# Fitting a nanobody to the sheet of a PAS domain

An exposed β-sheet poses a mixed chemical problem: a binder must cover greasy side chains while accommodating the polar ones beside them. The target here, a PAS domain-containing protein from Euzebyales, presents valine, isoleucine and leucine among threonines and histidines.

Target sequence: MRSPRRGVGPRPLSLHERKMMSGASRPDGGGTAVVIVDRRWKVTHVSPRFTELLGWPPELVSGRSLADLAHPDDQGGFQAALHELDLLGFASLDCRVCHHTGGWWRLAGTMTGHQQLMTLLCEVQPQD

Starting nanobody: QVQLQESGGGLVQAGGSLRLSCAASGSLSGVVLMGWYRQAPGKEREFVAGILSDGSTFYADSVKGRFTISRDNAKNTVYLQMNSLKPEDTAVYYCAVLRDISRDSSNPFRKLKFYWGQGTQVTVSS

Predicted starting complex, target first:
């Protein structure tokens, strides 16, 4: 039987669940991640650190727009970043993205690109 | 300033294999990504394969399962093993390095920079 346990939104992990996760992943603060996207923000690749911090398995974000994970109020920054990239050859992005299990995390970084592919080097950390 | 020296290109029959090498030297702190792009006559340069500083790899859909990128950190060299080559793989292959250069200067506004090799020709004949 396979069920995404309980369909309930983000809840505190039990002690048992934390122990099951502690040996391989420790998403306790923040870290540096890399995201590879096209000019429609479609995700080509995320570094392992992205998955560790935001909980998204790569197969669930690959082909999705990074902007679709972002807070609705932060959408303007995505268009501004493309304009800045075209003007300057690099751009900044600072937005809230949803964790796979819920909640908002800050993603703040710089990006550059060549042709249709952009590389975003970012700090990812919990949001209050 | 990063210098990239590519080698390993050549002529090969369809179905054959080649291994490209790219030796990087110079200012190599802050490398985010090393990889390969290619450009066929009359086409735009396109991404082929990349390897991040943490060792994870990613590929263009057209080469997945046939090409393998790898890195030798002691030699600062990245390799592209190209198997099952097709005439459509004919192109000039360019090595690329992306660096975070924020700590190299007092100018915090220049954070990421690409460096390119001069390219090596791969020709796949039927």
């Amino acid at each position: 039987m396979r069920s995404p346990r309980r369909g309930v939104g983000p809840r505190p992990l039990s002690l048992h669940e934390r122990k099951m996760m502690s040996g391989a992943s420790r998403p306790d603060g923040g870290g540096t991640a890399v995201v590879i996207v096209d000019r429609r923000w479609k995700v080509t690749h995320v570094s392992p650190r992205f998955t560790e911090l935001l909980g998204w398995p790569p197969e669930l974000v690959s082909g999705r727009s990074l902007a679709d994970l972002a807070h609705p109020d932060d959408q303007g920054g995505f268009q501004a970043a493309l304009h800045e990239l075209d003007l300057l050859g690099f751009a900044s992005l600072d937005c809230r993205v949803c964790h796979h299990t819920g909640g908002w995390w800050r993603l703040a970084g710089t990006m550059t690109g060549h042709q249709q592919l952009m590389t975003l080097l970012c700090e990812v950390q919990p949001q209050d | 300033q990063v210098q990239l020296q590519e080698s390993g290109g050549g002529l090969v029959q369809a179905g054959g294999s080649l291994r490209l090498s790219c030796a990087a030297s110079g200012s190599l702190s802050g490398v985010v990504l090393m990889g390969w792009y290619r450009q066929a006559p009359g086409k735009e340069r396109e991404f082929v394969a990349g390897i991040l500083s943490d060792g994870s790899t990613f590929y263009a859909d057209s080469v997945k399962g046939r090409f393998t990128i790898s890195r030798d950190n002691a030699k600062n060299t990245v390799y592209l093993q190209m198997n099952s080559l097709k005439p459509e793989d004919t192109a000039v292959y360019y090595c690329a390095v992306l660096r975070d250069i924020s700590r190299d200067s007092s100018n915090p506004f220049r954070k990421l920079k690409f460096y390119w090799g001069q390219g090596t020709q791969v020709t796949v004949s039927s």

Residues are numbered sequentially along each chain, without an antibody numbering scheme. Each round mutates the template, meaning the best design so far. Every structure and binding outcome here is computed, not measured.

## Round 1: S56W/F114L

What is S56W/F114L likely to do to binding?

Result: Likely diminish it greatly.

In the template, binder S56 in CDR2 hydrogen-bonds to target H45, and binder F114 in CDR3 rests on target T112 and G113. The variant cannot be placed reliably. Trading a small hydroxyl for a bulky indole may be responsible, although F114L could contribute.

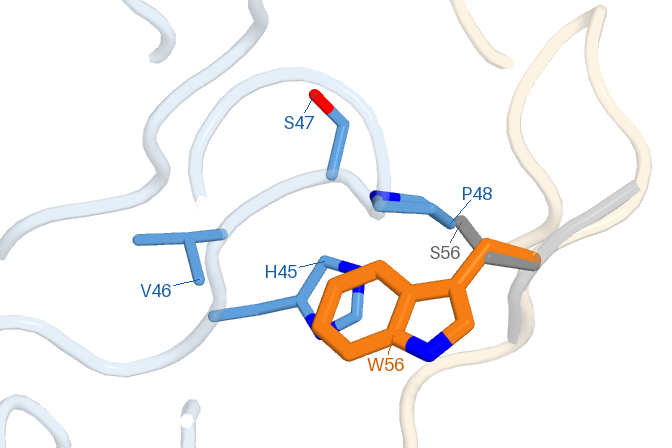
S56W overlaid on the template's pose, with the old side chain gray, the new one orange and target H45, V46, S47 and P48 blue. Each close-up shows one of several predicted models, with close polar atoms joined by dashes; only those that persist from model to model count as bonds in the text.

## Round 2: D54E/T57V

Claim: the D54E/T57V variant and the template are predicted to bind about equally. True or false?

Result: False; the variant is predicted to bind far better and becomes the template.

Both positions lie in CDR2. Residue 54 lies against target P48 before and after, and residue 57 still only grazes target H45. Glutamate carries the same charge farther out, and valine replaces a hydroxyl with a methyl, but the contacts neither explain the gain nor single out either mutation.

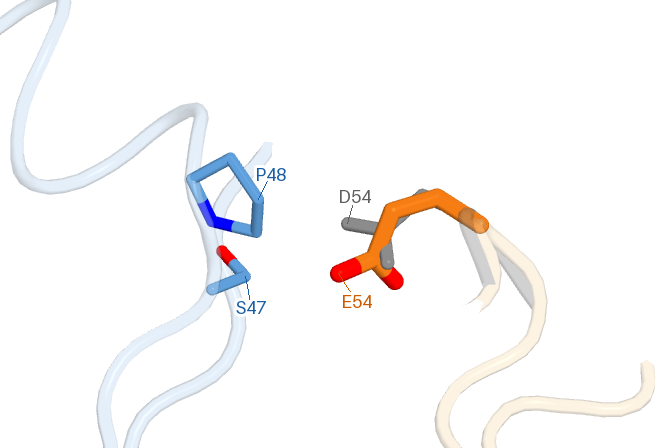
D54E beside target S47 and P48.

## Round 3: L52Q/S56I

If we introduce L52Q/S56I, should we expect the binder to improve?

Result: No, expect a steep decline.

Binder L52 in CDR2 covers target V34, H45 and S47. Glutamine brings a polar amide to that partly greasy spot, while isoleucine cannot make the side-chain hydrogen bond of S56. Either could explain why no dependable binding mode emerges.

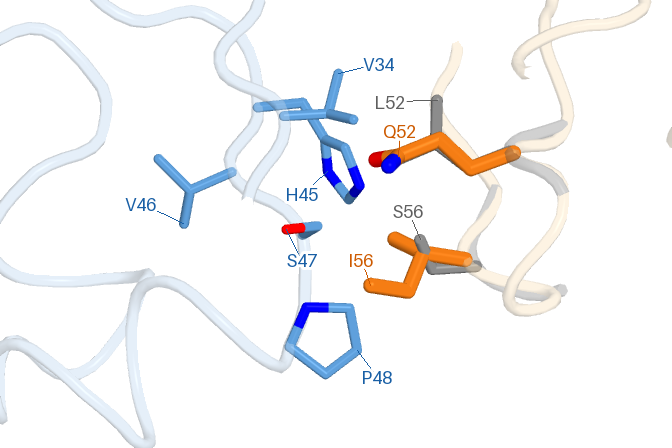
L52Q/S56I overlaid on the template's pose near target V34, H45 and S47.

## Round 4: S56R/F109I

How is S56R/F109I likely to affect binding?

Result: Likely weaken it sharply.

Long, charged arginine replaces the serine bonded to target H45, and CDR3 loses the ring that meets target F90. The variant's position is uncertain. Another loss involving binder S56 suggests that serine suits this spot, though the accompanying mutations prevent a firm conclusion.

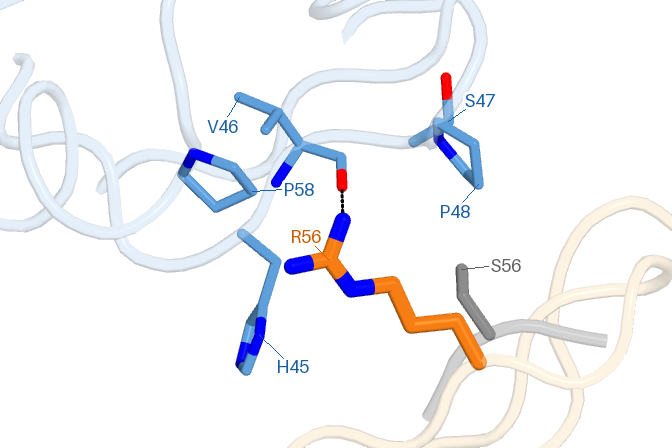
S56R with target H45, V46, S47, P48 and P58.

## Round 5: V57L/F58S

True or false: V57L/F58S leaves predicted binding about the same?

Result: False; predicted binding is far worse.

Binder F58 in CDR2 lies against target I36 and H45, whereas V57 hardly reaches the target. The model finds no convincing placement for the variant. Serine offers little of the ring's nonpolar surface, making F58S the likelier cause.

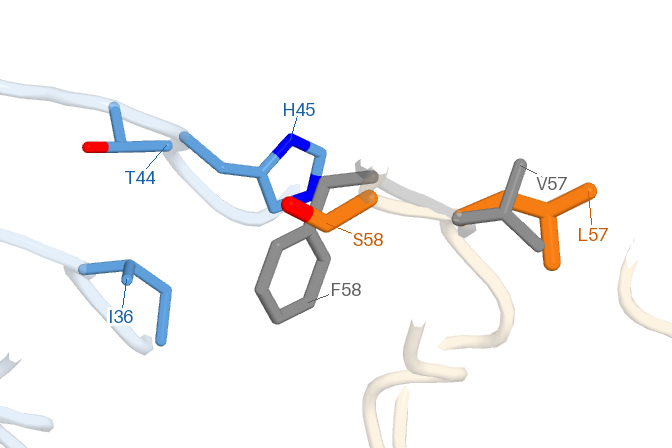
V57L/F58S overlaid on the template's pose near target I36, T44 and H45.

## Round 6: V57T/F114E

Should we expect V57T/F114E to improve the binder?

Result: Yes, improvement is expected, and this becomes the template.

Position 57 returns to threonine and still just brushes target H45. Binder residue 114 gives up packing against target T112 and G113 for a hydrogen bond to target H114. A carboxylate is a natural partner for histidine, so this bond plausibly explains the gain, although F114E is not tested alone.

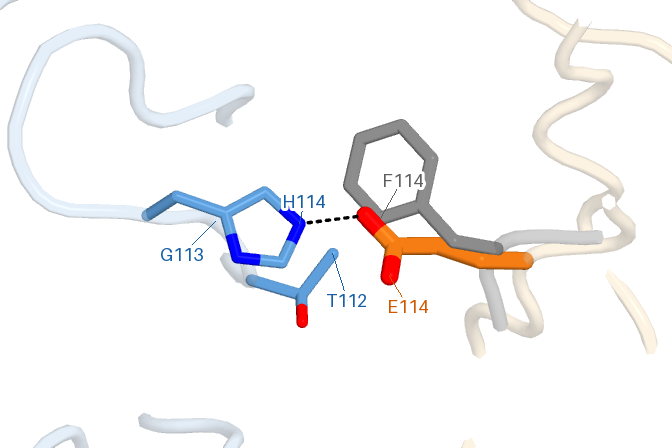
F114E beside target T112, G113 and H114.

## Round 7: S53G

What is S53G likely to do to binding?

Result: Likely nothing much, so the template keeps S53.

Neither serine nor glycine makes lasting contact with the target from this CDR2 position. The side chain appears dispensable, even though its neighbours in the loop belong to the interface.

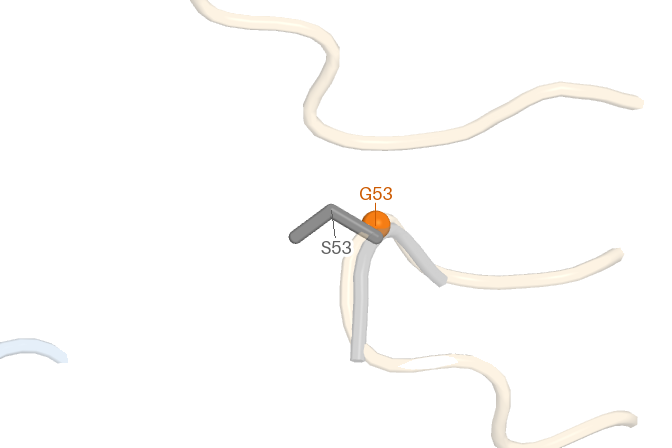
S53G, with no target residue near enough to draw.

## Round 8: D100L

Claim: the D100L variant matches the template in predicted binding. True or false?

Result: False; the variant is predicted to bind worse.

Binder D100 in CDR3 sits against target L121, and so does its replacement. Pairing two leucines looks attractive, but it brings no new partner. The contacts leave the decline unexplained; perhaps aspartate helps shape the loop or suits a partly wet position.

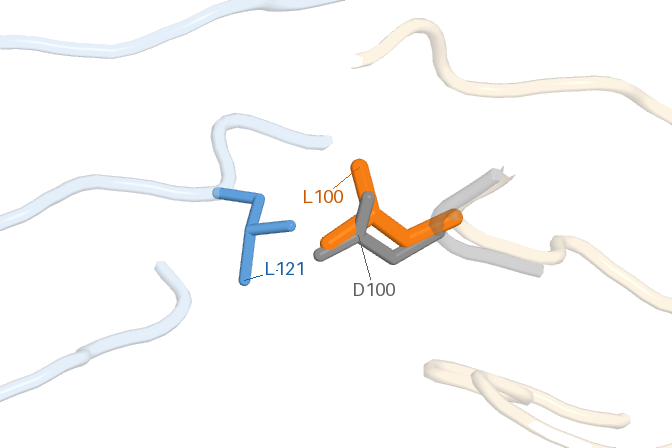
D100L beside target L121.

## Round 9: L52K

If we introduce L52K, should we expect tighter binding?

Result: No, expect a large decline.

Leucine's contacts with target V34, H45 and S47 give way to an unresolved binding mode. This lone mutation shows that binder position 52 matters in its own right, probably because a charged amine is costly to bury beside valine.

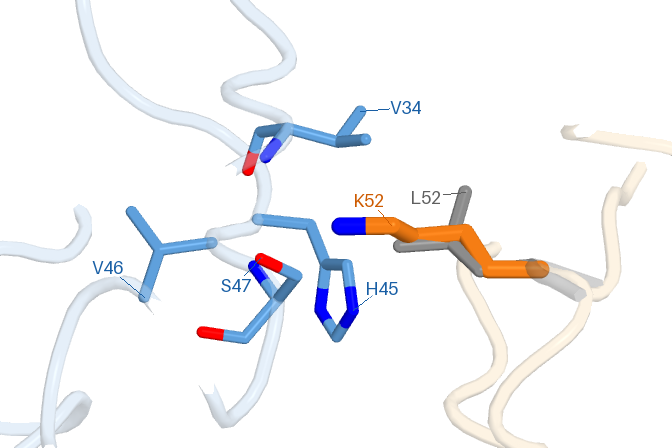
L52K overlaid on the template's pose near target V34, H45 and S47.

## Round 10: D100M/F109L

What effect is D100M/F109L likely to have on binding?

Result: Likely diminish it.

Binder M100 keeps the contact with target L121 and adds target M21. Binder L109 settles on target A108 and G109, where phenylalanine only skimmed target F90. The added contacts do not account for the decline, but as in round 8, losing aspartate may cost more than a nonpolar replacement returns.

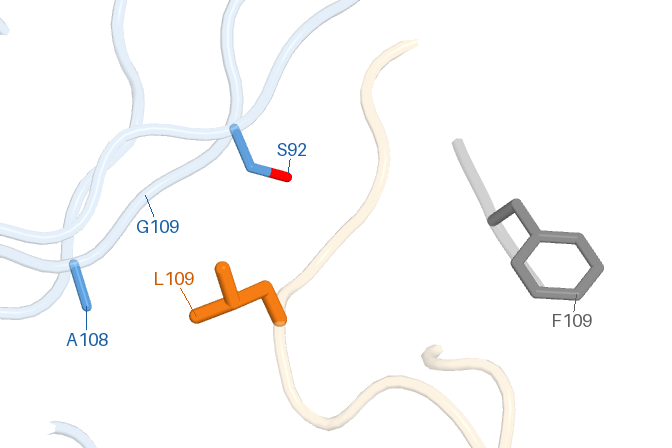
F109L near target S92, A108 and G109, with the template overlaid on the new pose.

## Round 11: F58Y/F109Y

True or false: the F58Y/F109Y variant is expected to bind about as well as the template?

Result: False; it is expected to bind far worse.

Each ring gains only a hydroxyl, yet the complex is no longer modelled with confidence. Binder F58 presses on target I36 and H45, where an extra polar atom may not fit. Binder F109 has only a glancing contact with target F90, but its mutation could also matter.

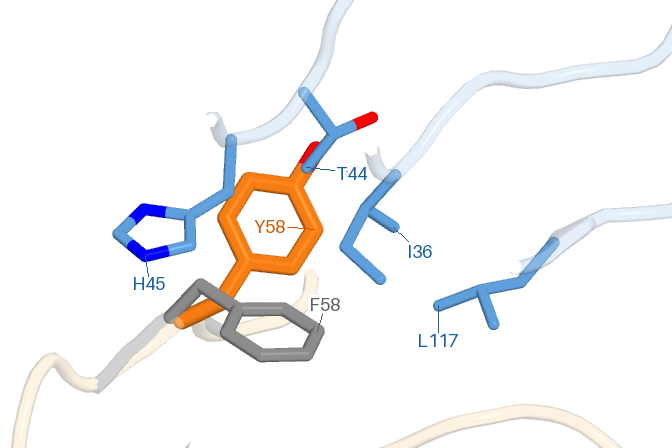
F58Y overlaid on the template's pose near target I36, H45 and L117.

## Round 12: L52F

Would we expect L52F to make a better binder?

Result: No, expect a much weaker one.

The ring retains target V34 and S47 and reaches I36 and V46, but leaves H45. Binder S56 loses its hydrogen bond to target H45 and meets target P48, while binder E114 picks up target T112. The extra bulk seems to disturb CDR2, suggesting that position 52 needs the right shape as well as nonpolar character.

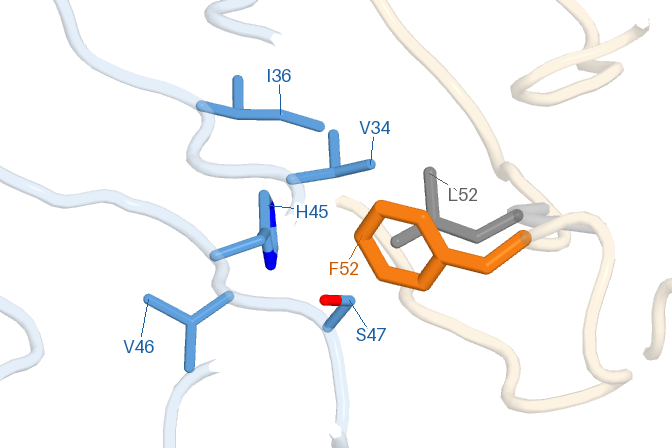
L52F among target V34, I36, H45, V46 and S47.

## Round 13: V32L/E114I

What is V32L/E114I likely to do to binding?

Result: Likely reduce it severely.

Binder V32 in CDR1 touches target V34 and L121, and binder E114 hydrogen-bonds to target H114. Leucine may crowd the first site, and isoleucine's side chain cannot bond at the second. Without a trustworthy structure for the variant, both remain inferences.

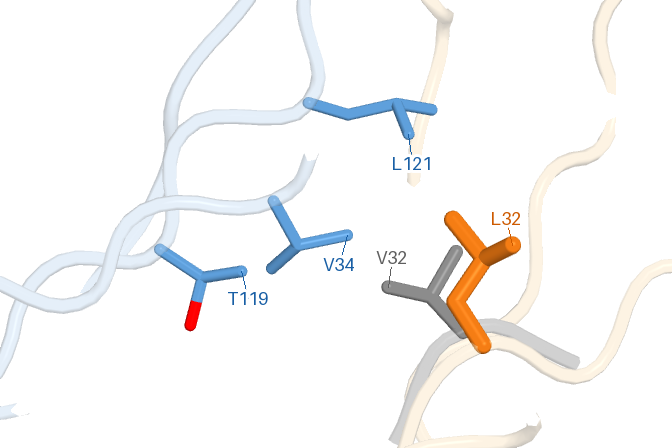
V32L overlaid on the template's pose near target V34, T119 and L121.

## Round 14: F58Y/K111S

Claim: F58Y/K111S makes little difference to predicted binding. True or false?

Result: False; predicted binding falls steeply.

Binder K111 in CDR3 leans on target T110, which a short serine may not reach. Tyrosine again replaces the phenylalanine over target I36 and H45, and again the placement is unreliable. Suspicion falls on F58Y, though neither pairing isolates it.

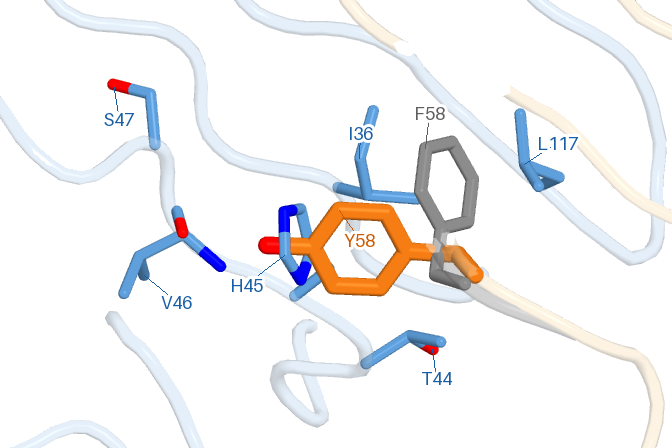
F58Y overlaid on the template's pose near target I36, T44, H45 and L117.

## Round 15: V32I/L112I

If we introduce V32I/L112I, should we expect an improvement?

Result: No, expect a decline.

Binder I32 keeps valine's contacts with target V34 and L121. In CDR3, binder I112 retains target T110, T112 and L121 but loses M111. Binder E114 gains packing and a hydrogen bond with target T112, evidently without compensating. Small changes in size or branching may spoil the fit against the sheet.

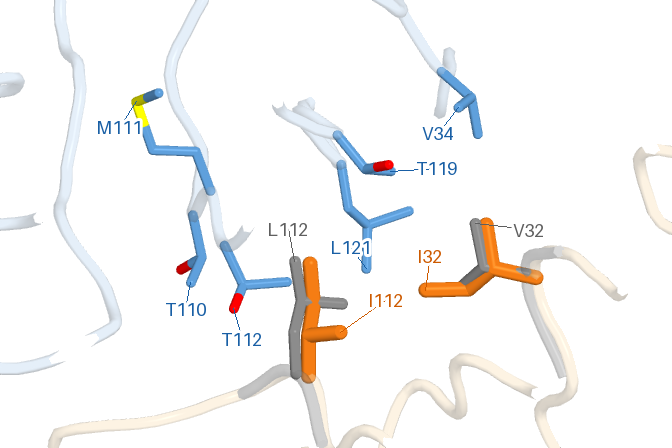
V32I/L112I near target V34, M111, T112 and L121, with the template overlaid on the new pose.

## Round 16: L33N

How is L33N likely to change binding?

Result: Likely weaken it greatly.

Binder L33 in CDR1 makes only faint contact with target T119, yet the asparagine variant has no well-defined binding mode. So light a contact hardly explains the loss. Leucine may instead support the binding loops in a way that a polar amide cannot.

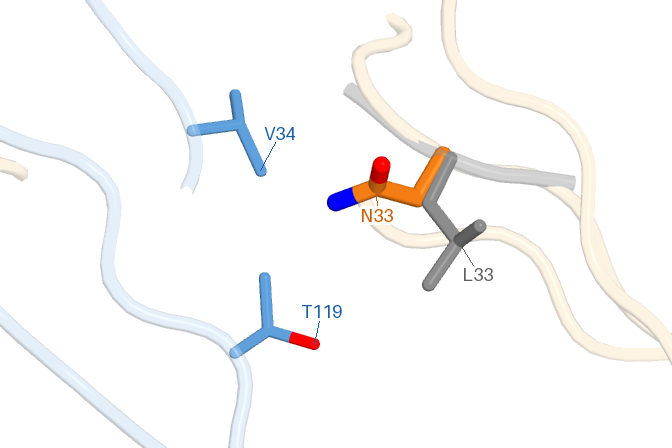
L33N overlaid on the template's pose near target V34 and T119.

## Round 17: R99L

True or false: the R99L variant and the template are predicted to bind about equally?

Result: False; the variant is predicted to bind better and becomes the template.

Neither side chain at this CDR3 position steadily touches the target, but the surrounding interface shifts. Binder L33 now rests on target T119, and binder P108 on target A108 and E123. Meanwhile, binder V32 leaves target V34, and binder L112 leaves target M111 and L121. The benefit appears indirect, perhaps arising from a change in how CDR3 sits.

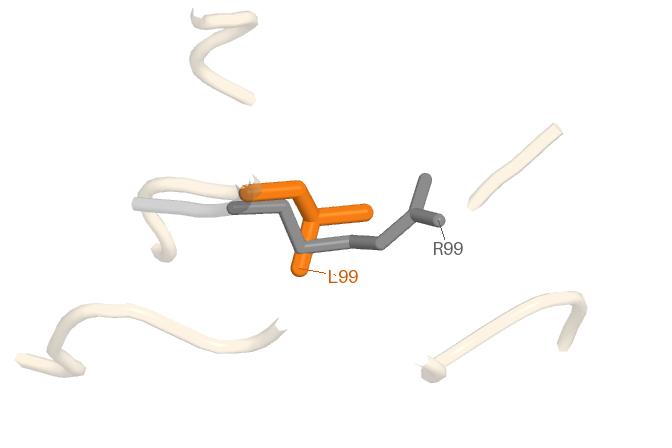
R99L, with no target residue near enough to draw.

## Round 18: F58E/F109H

Should we expect F58E/F109H to improve binding?

Result: No, expect a large decline.

In this template, binder F109 spreads over target S92, D94, A108 and G109, while binder F58 covers target I36 and H45. The variant cannot be positioned with confidence. Both replacements are more polar and probably serve these packing roles poorly, though their effects cannot be separated.

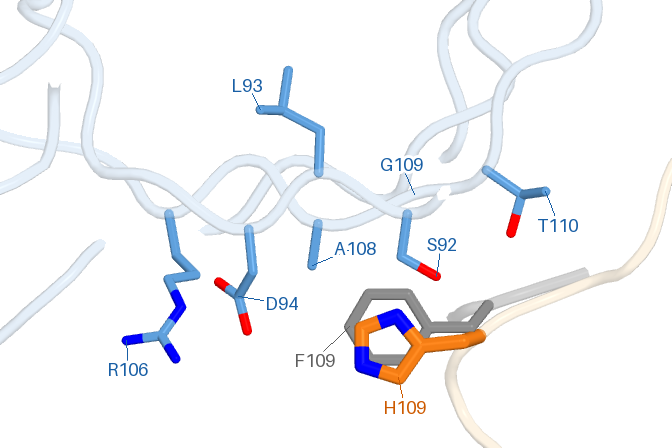
F109H near target S92, D94, A108 and G109.

## What this target wants

The best design comes from round 17 and carries D54E/R99L/F114E. It is predicted to bind far better than the starting nanobody, with a confidently modelled interface.

Final sequence: QVQLQESGGGLVQAGGSLRLSCAASGSLSGVVLMGWYRQAPGKEREFVAGILSEGSTFYADSVKGRFTISRDNAKNTVYLQMNSLKPEDTAVYYCAVLLDISRDSSNPFRKLKEYWGQGTQVTVSS

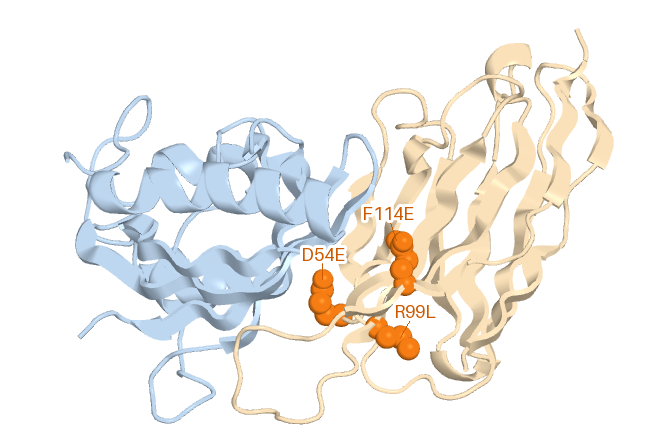
The final complex, with the target pale blue, the binder pale orange and side chains that differ from the start as orange spheres.

In CDR2, the predictions favor a close fit around target H45. Binder position 52 prefers leucine, which also covers target V34 and S47, to either lysine or phenylalanine. Paired mutations suggest keeping a small hydrogen-bonding serine at 56 and an unmodified phenyl ring at 58. Glutamate at 54, against target P48, belongs to a strongly favored pair.

Across the sheet, the favored design places binder L33 and L98 on target T119, binder L112 on target T110 and T112, and binder F109 around target A108 and G109. Framework F47 and W116 cover target L117 and H114, respectively, and that histidine appears to welcome a hydrogen-bonding glutamate at binder 114. Aspartate is preferred to leucine at binder 100, while leucine is preferred to arginine at 99, away from direct contact.

The predictions argue against charge or extra bulk at binder 52, asparagine at 33 and greasy replacements at 100. With less certainty, they also discourage large side chains at 56 and added polarity at 58.